Nanobody design against a DUF721 domain-containing protein

The starting design is a 119-residue nanobody that sits on a mostly helical face of a DUF721 domain-containing protein from Bacteroidales. All structures and binding effects here are computed predictions, not measurements.

Target sequence: MVRKSNTLSLGEAIKEFLDQYKHKDKINEAVIISSWSAVMGPNITKLTNDVYFKNGKLIVQLKSPTLRQELLMQRSKITEALNKHLGSNRIKGIVLR

Starting nanobody: QVKLQESGGGLVQPGGSLRLSCASSVPLSSFYRLGWYRQAPGKQRELVAGIMGEIFTNYADSVKGRFTISRDDAKNTVFLQMNSLTTEDTAVYYCNARAVVNGGRVDYWGQGTQVTVSS

A model of the two together, with the target as the first chain:
């Protein structure tokens, strides 16, 4: 990796790499979580209590049992749409609570 | 108060097309599901098409490939494009919107618009 000039020490190079890695990981998780609102739109987002990403699964807490039941019928379509939005297969599945 | 008003119904020949509109008095983002139902004389009201979010659509088998539901949030309007109409499509068409109010499901309905397919 040669982003550095001869003016950077090994310690400085390692620190810069770790800072970028931390920032990238945090942004990536936030992007994954935000894909819910981006794909599902404002009407379903308003009915969403919480979204988090754990162990490859997007975990979504919904305000309504009726909405949860209707979305369960579309679960594979939703997962596919989220991954298409992200440009990857980072989401292995969704859990609707 | 939520109001839904359908328009665009009428008389059309078999094989023809119509586009129904449903104007909402409130932003469409107030609803988690929008849909079109129809009721022919002597029959039960049946789902024709539904949409959740922007892309999660579902259709009755009898209309799949011929009808398309869509929404325009800037106009607070839901559409049903109906192509290749047959006499079996003759019915009153109703706009439906679903919301969650105080934790429970609430359905709002329009007054209906008549579609008649006849030669």
């Amino acid at each position: 990796m040669v982003r550095k000039s001869n003016t950077l020490s090994l310690g400085e190079a390692i620190k810069e790499f770790l800072d970028q890695y931390k920032h990238k990981d945090k942004i990536n998780e936030a992007v994954i979580i935000s894909s819910w609102s981006a794909v599902m739109g404002p009407n379903i987002t308003k009915l969403t209590n919480d979204v988090y990403f754990k162990n490859g699964k997007l975990i979504v807490q919904l305000k309504s049992p009726t909405l949860r039941q209707e979305l369960l019928m579309q679960r594979s379509k939703i997962t596919e749409a989220l991954n298409k939005h992200l440009g990857s297969n980072r989401i292995k599945g969704i859990v609707l609570r | 108060q939520v109001k839904l008003q359908e328009s665009g119904g009428g008389l059309v020949q078999p094989g023809g097309s119509l586009r129904l509109s449903c104007a909402s008095s409130v932003p469409l983002s107030s609803f988690y599901r929008l849909g079109w139902y129809r009721q022919a004389p002597g029959k039960q009201r049946e789902l024709v098409a539904g949409i959740m979010g922007e892309i999660f659509t579902n259709y009755a088998d009898s209309v799949k490939g011929r009808f398309t539901i869509s929404r325009d949030d800037a106009k607070n309007t839901v559409f049903l494009q109906m192509n290749s109409l047959t006499t079996e499509d003759t019915a009153v068409y109703y706009c439906n919107a679903r919301a969650v109010v105080n934790g429970g499901r609430v359905d709002y309905w329009g007054q209906g618009t008549q579609v008649t397919v006849s030669s």

Numbering is sequential along each chain, not by an antibody scheme. In CDR1, the Phe31 backbone hydrogen-bonds to target Asn43, while Tyr32 lies against target Leu47 and Leu67 and hydrogen-bonds to Glu70. In CDR2, Met52 meets target Glu70 and Leu71, and Phe56 covers target Val39, Met40, Lys77, Ile78 and Ala81. In CDR3, Arg98 forms a salt bridge with target Glu70, Val100 touches target Leu47, and Arg105 rests on target Thr66. Mutations are always in the nanobody.

Step 1. Tyr32→Leu/Arg33→Gly/Thr57→Pro scores below the starting design. No reliable pose emerges. Leucine cannot reproduce Tyr32's hydrogen bond to target Glu70, and glycine and proline may disturb the loops at positions that only graze the target. These possible causes cannot be separated.

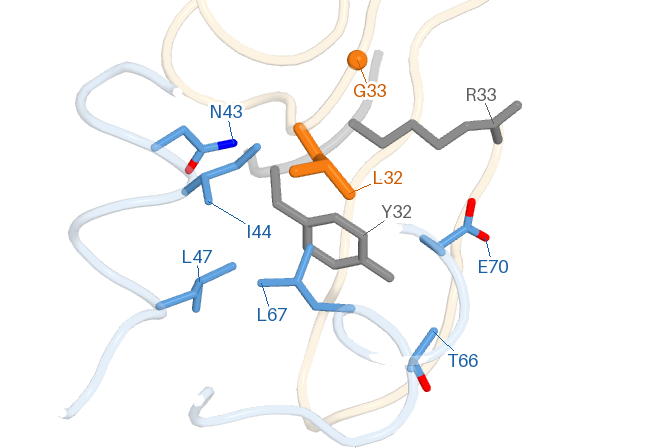
Tyr32→Leu/Arg33→Gly near target Leu47, Leu67 and Glu70, with old side chains gray, new ones orange and target residues blue. Each close-up shows one of several predicted models, with close polar atoms joined by dashes; the text goes by what most predictions agree on, which may be fewer bonds.

Step 2. Phe31→Leu/Tyr32→Thr is a poorer predicted binder than the start, and its placement is uncertain. Phe31 bonds to target Asn43 through its backbone, which leucine could also do. Losing Tyr32's reach toward target Leu67 and Glu70 is the likelier cost, though it is not isolated.

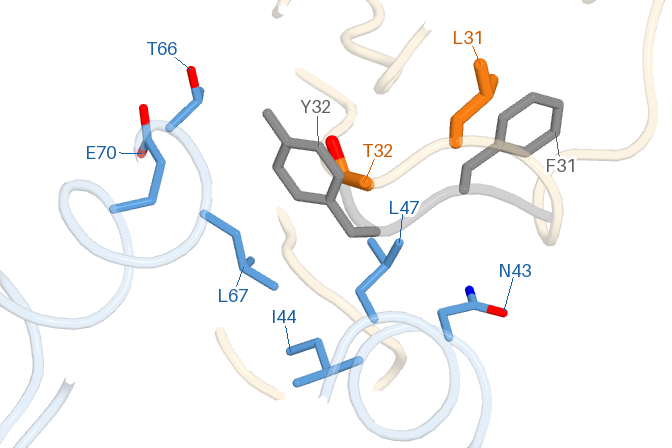
Phe31→Leu/Tyr32→Thr near target Asn43, Leu47, Leu67 and Glu70.

Step 3. Ser29→Gly scores about level with the start, which remains the current lead. Serine only brushes target Pro42 and Asn43, and glycine still brushes Asn43. A backbone hydrogen bond appears between binder Glu54 and target Val39, without evident benefit.

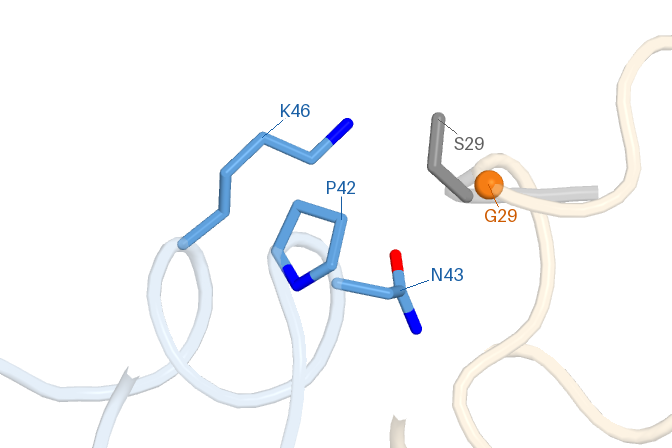
Ser29→Gly beside target Pro42, Asn43 and Lys46.

Step 4. Glu54→Met scores above the start and becomes the current lead. Glutamate has no persistent contact, whereas methionine lies over target Gly41 and Pro42 and forms a backbone-to-backbone hydrogen bond with Val39. An uncharged, flexible side chain probably suits this nonpolar spot better. Binder Ser29 also gains a backbone hydrogen bond to target Asn43, while Phe56 leaves target Val39.

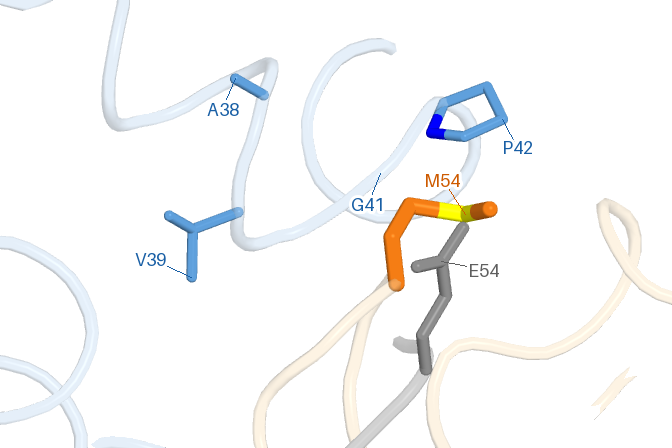
Glu54→Met beside target Val39, Gly41 and Pro42.

Step 5. Tyr32→Trp/Phe56→Trp is inferior to the current lead by the score. Trp32 adds contact with target Leu71 but lacks the backbone hydrogen bond that Tyr32 now makes to Asn43. Trp56 bonds to the target Lys77 backbone and reaches Ala81, but gives up Gln74 and Ile78. The larger rings may shift the loops, since binder Ser29 also loses its hydrogen bond.

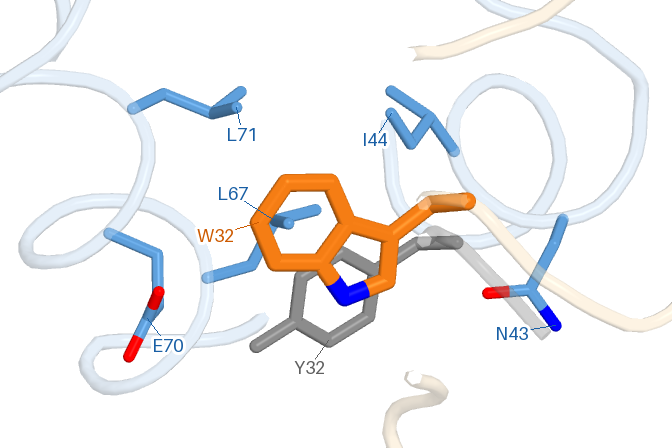
Tyr32→Trp among target Ile44, Leu67, Glu70 and Leu71.

Step 6. Asn58→Lys/Arg98→Asn/Arg105→His scores far below the current lead, with no dependable pose. In the lead, both arginines form salt bridges with target Glu70, and neither replacement offers their length or steady charge. Lys58 could also be repelled by target Lys77. Lost charge pairing is a plausible, unproven explanation.

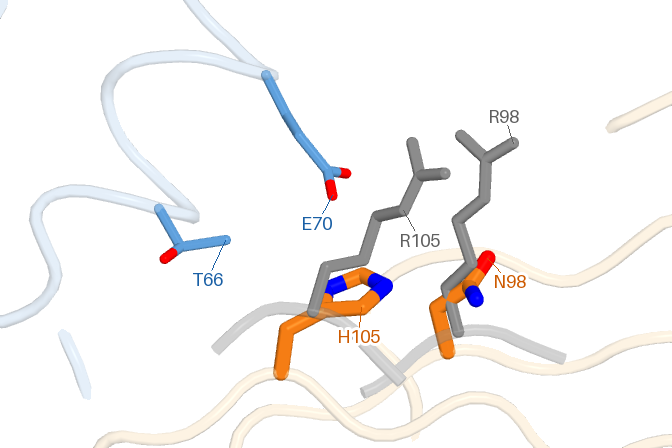
Arg98→Asn/Arg105→His near target Thr66 and Glu70.

Step 7. Tyr32→His gives a poorer predicted binder than the current lead. Histidine retains target Leu67 and hydrogen-bonds to Glu70, but loses Ile44 and the backbone bond to Asn43. Hydrogen bonds from binder Met54 to target Val39 and binder Gly103 to target Thr66 disappear too. With these neighbours, the smaller ring seems to fill the site less well.

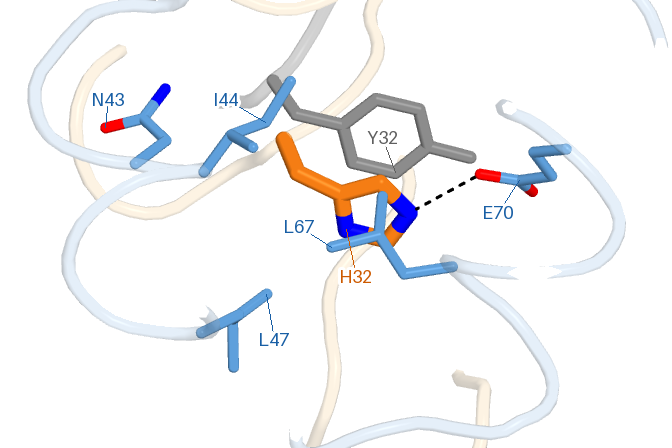
Tyr32→His near target Ile44, Leu67 and Glu70.

Step 8. Ser29→His/Gly53→Leu/Ile55→Met scores below the current lead. His29 trades a hydrogen bond to target Asn43 for contact with Pro42, and Met55 stays on target Val39. Leu53 reaches target Met40, Ile44, Leu71 and Ile78, an apparently good hydrophobic match. However, binder Met52 loses Leu71, and Met54 loses Gly41 and its bond to Val39, suggesting that the added bulk displaces its neighbours.

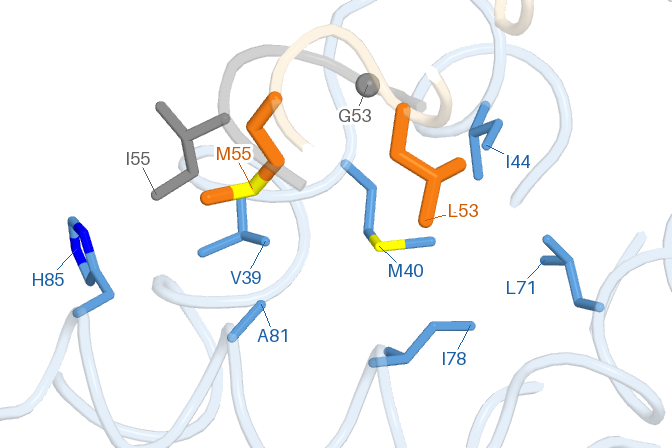
Gly53→Leu/Ile55→Met near target Val39, Met40, Ile44, Leu71 and Ile78.

Step 9. Ser29→Asp leaves the score essentially unchanged, and the current lead stays. Aspartate keeps the backbone hydrogen bond to target Asn43 and adds contact with Pro42. Its charge finds no partner, consistent with a tolerant position at the rim.

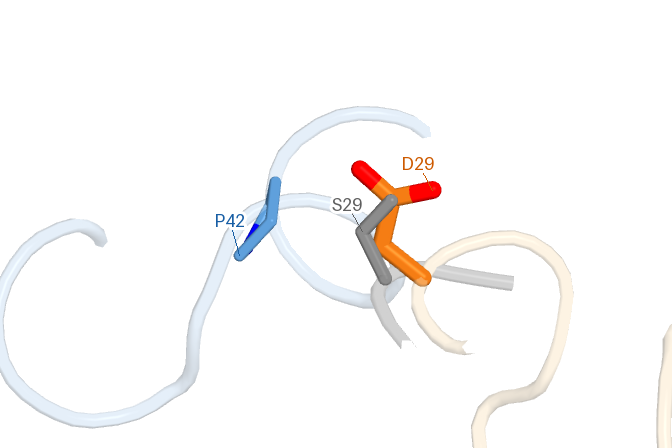
Ser29→Asp beside target Pro42.

Step 10. Tyr32→His/Met52→Leu is superior by the score and becomes the current lead, retaining Met54. His32 touches target Leu47 and Leu67 and hydrogen-bonds to Glu70. Leu52 keeps target Leu71 and exchanges Met40 for Glu70 and Gln74, while binder Phe56 picks up Met40. The backbone bonding to target Asn43 moves to binder Phe31, and Met54 loses its bond to Val39. Since His32 alone scores lower, Leu52 makes the difference in this background, perhaps because its branched shape fits the helix better.

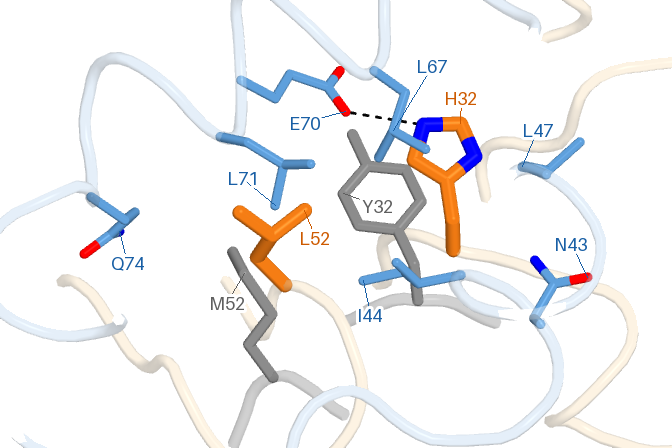
Tyr32→His/Met52→Leu near target Leu47, Leu67, Glu70, Leu71 and Gln74.

Step 11. Ser30→Glu/Leu52→Asn/Asn58→Tyr is a much poorer predicted binder than the current lead and cannot be placed with confidence. Ser30 and Asn58 have little contact to lose. Putting polar asparagine where Leu52 meets target Leu71 is the most obvious suspect, although the other mutations may contribute.

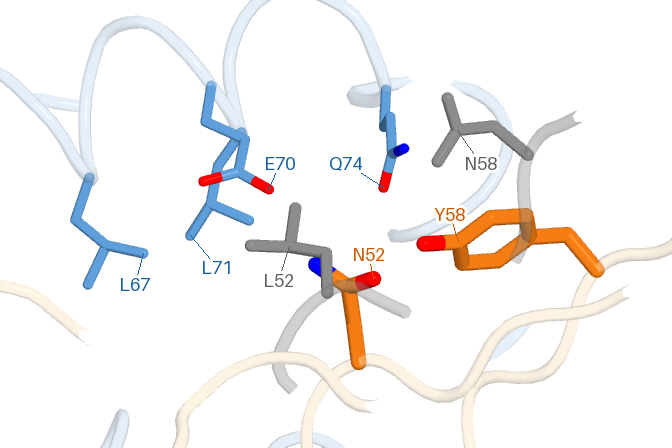
Leu52→Asn/Asn58→Tyr near target Glu70, Leu71 and Gln74.

Step 12. Val100→Ile scores below the current lead. The longer side chain keeps target Leu47 and exchanges Ser64 for Thr66 and Leu67. Binder His32 shifts from target Leu47 to Ile44, Leu52 loses Glu70 and Phe56 loses Met40, while Met54 and Ile55 gain contacts. This mixed rearrangement does not clearly explain the drop.

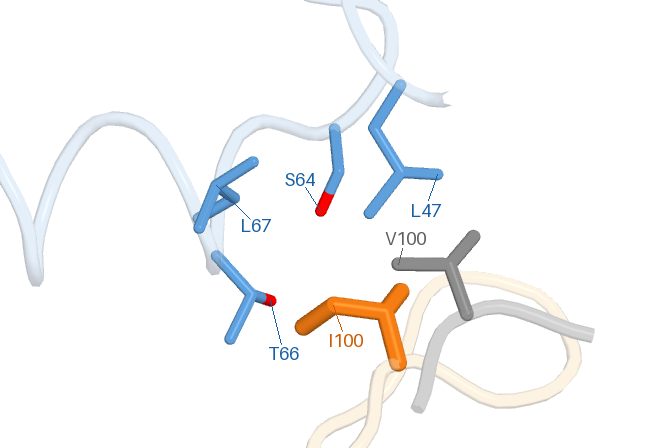
Val100→Ile beside target Leu47, Ser64, Thr66 and Leu67.

Step 13. Thr57→Tyr/Arg105→Asn falls far below the current lead in score, and no convincing pose is found. Asparagine shortens a side chain that rests on target Thr66 and removes positive charge near Glu70. Tyrosine adds bulk where threonine only skims target Lys77. Either could be responsible.

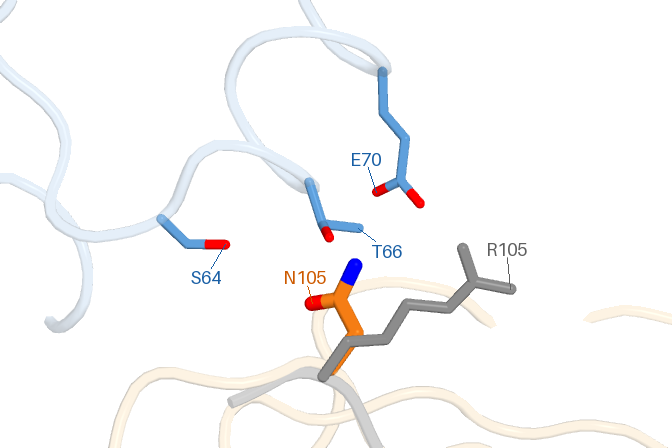
Arg105→Asn, laid onto the earlier design's pose, near target Ser64, Thr66 and Glu70.

Step 14. Gly53→Trp/Thr57→Ser is greatly inferior to the current lead by the score, with an unresolved binding mode. Gly53 lies close to target Met40 and Ile44, where an indole ring may not fit. Serine is a milder change, so crowding at position 53 is the likelier cause, echoing step 8.

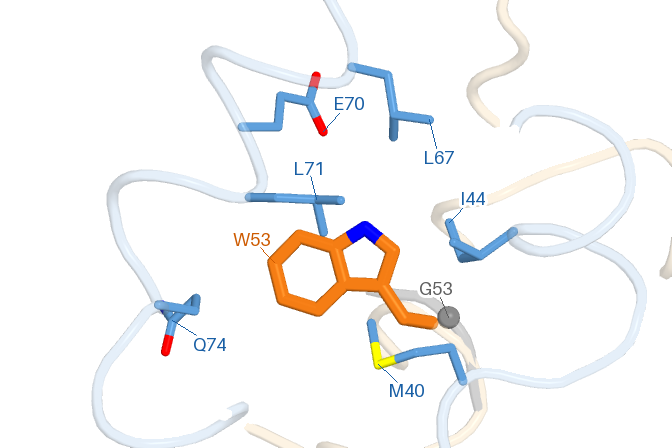
Gly53→Trp near target Met40, Ile44, Leu67 and Leu71.

Step 15. Ser29→Arg/Ser30→Gly makes a poorer predicted binder than the current lead. Position 29 still only grazes target Asn43, and position 30 still has no lasting contact. The contacts offer no explanation, though glycine may loosen CDR1.

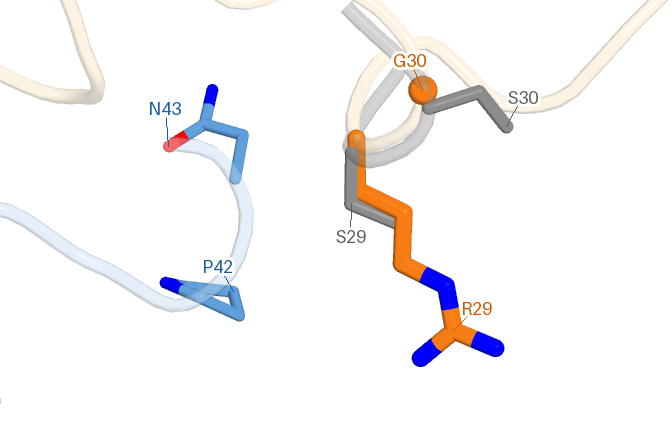
Ser29→Arg/Ser30→Gly near target Pro42 and Asn43.

Step 16. Ser30→Asn/Phe56→Ile/Val100→Ile scores far above the current lead and replaces it. Unlike the unengaged serine, Asn30 makes a backbone hydrogen bond to target Asn43, as Phe31 loses its own. Ile56 covers the same target residues as phenylalanine, and Ile100 touches target Leu47 and Thr66. Binder Ser29 gains target Pro42, His32 moves from Leu47 to Ile44, and Leu52 from Glu70 to Met40. The compact Ile56 may let the loops settle closer. Ile100 alone scores lower, so the gain presumably needs Asn30, Ile56 or both.

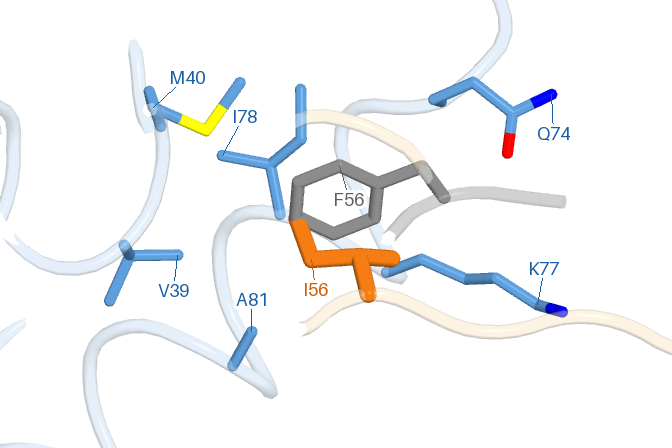
Phe56→Ile against target Val39, Met40, Lys77, Ile78 and Ala81.

The best design overall carries Ser30→Asn/Tyr32→His/Met52→Leu/Glu54→Met/Phe56→Ile/Val100→Ile. It scores far above the start, and its interface is predicted with confidence.

Final nanobody: QVKLQESGGGLVQPGGSLRLSCASSVPLSNFHRLGWYRQAPGKQRELVAGILGMIITNYADSVKGRFTISRDDAKNTVFLQMNSLTTEDTAVYYCNARAIVNGGRVDYWGQGTQVTVSS

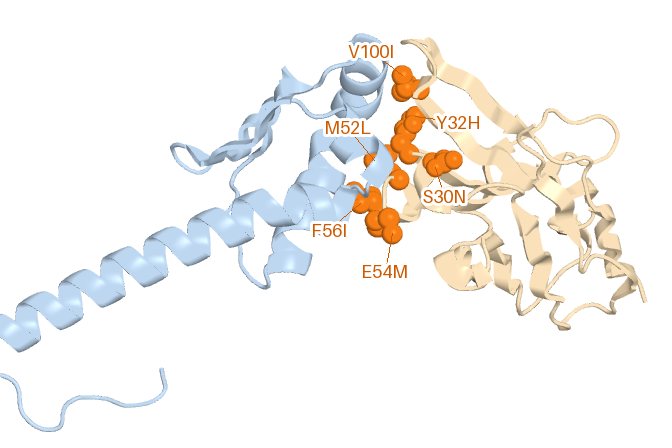
The final complex, with the target pale blue, the nanobody pale orange and side chains that differ from the start as orange spheres.

For this target, the predictions favor moderately sized hydrophobic side chains in CDR2. Binder Leu52 meets target Met40, Leu71 and Ile78, Met54 and Ile55 lie against target Val39, and Ile56 spans the patch from Val39 to Ala81. Target Glu70 is the polar anchor, accepting a hydrogen bond from binder His32 and a salt bridge from Arg98. Position 32 appears to need a ring of modest size, with histidine favored alongside Leu52. Binder Ile100 covers target Leu47 and Thr66, but is favored only in combination. Backbone hydrogen bonds from binder Asn30, Met54 and Thr57 to target Asn43, Val39 and Lys77, respectively, complete the interface, while position 29 tolerates small substitutions.

The predictions disfavor glutamate at 54 relative to methionine. On the weaker evidence of combined mutations, they also argue against bulk at 53, a polar residue at 52, tryptophan at 32 and 56 together, and removing Arg98 or Arg105.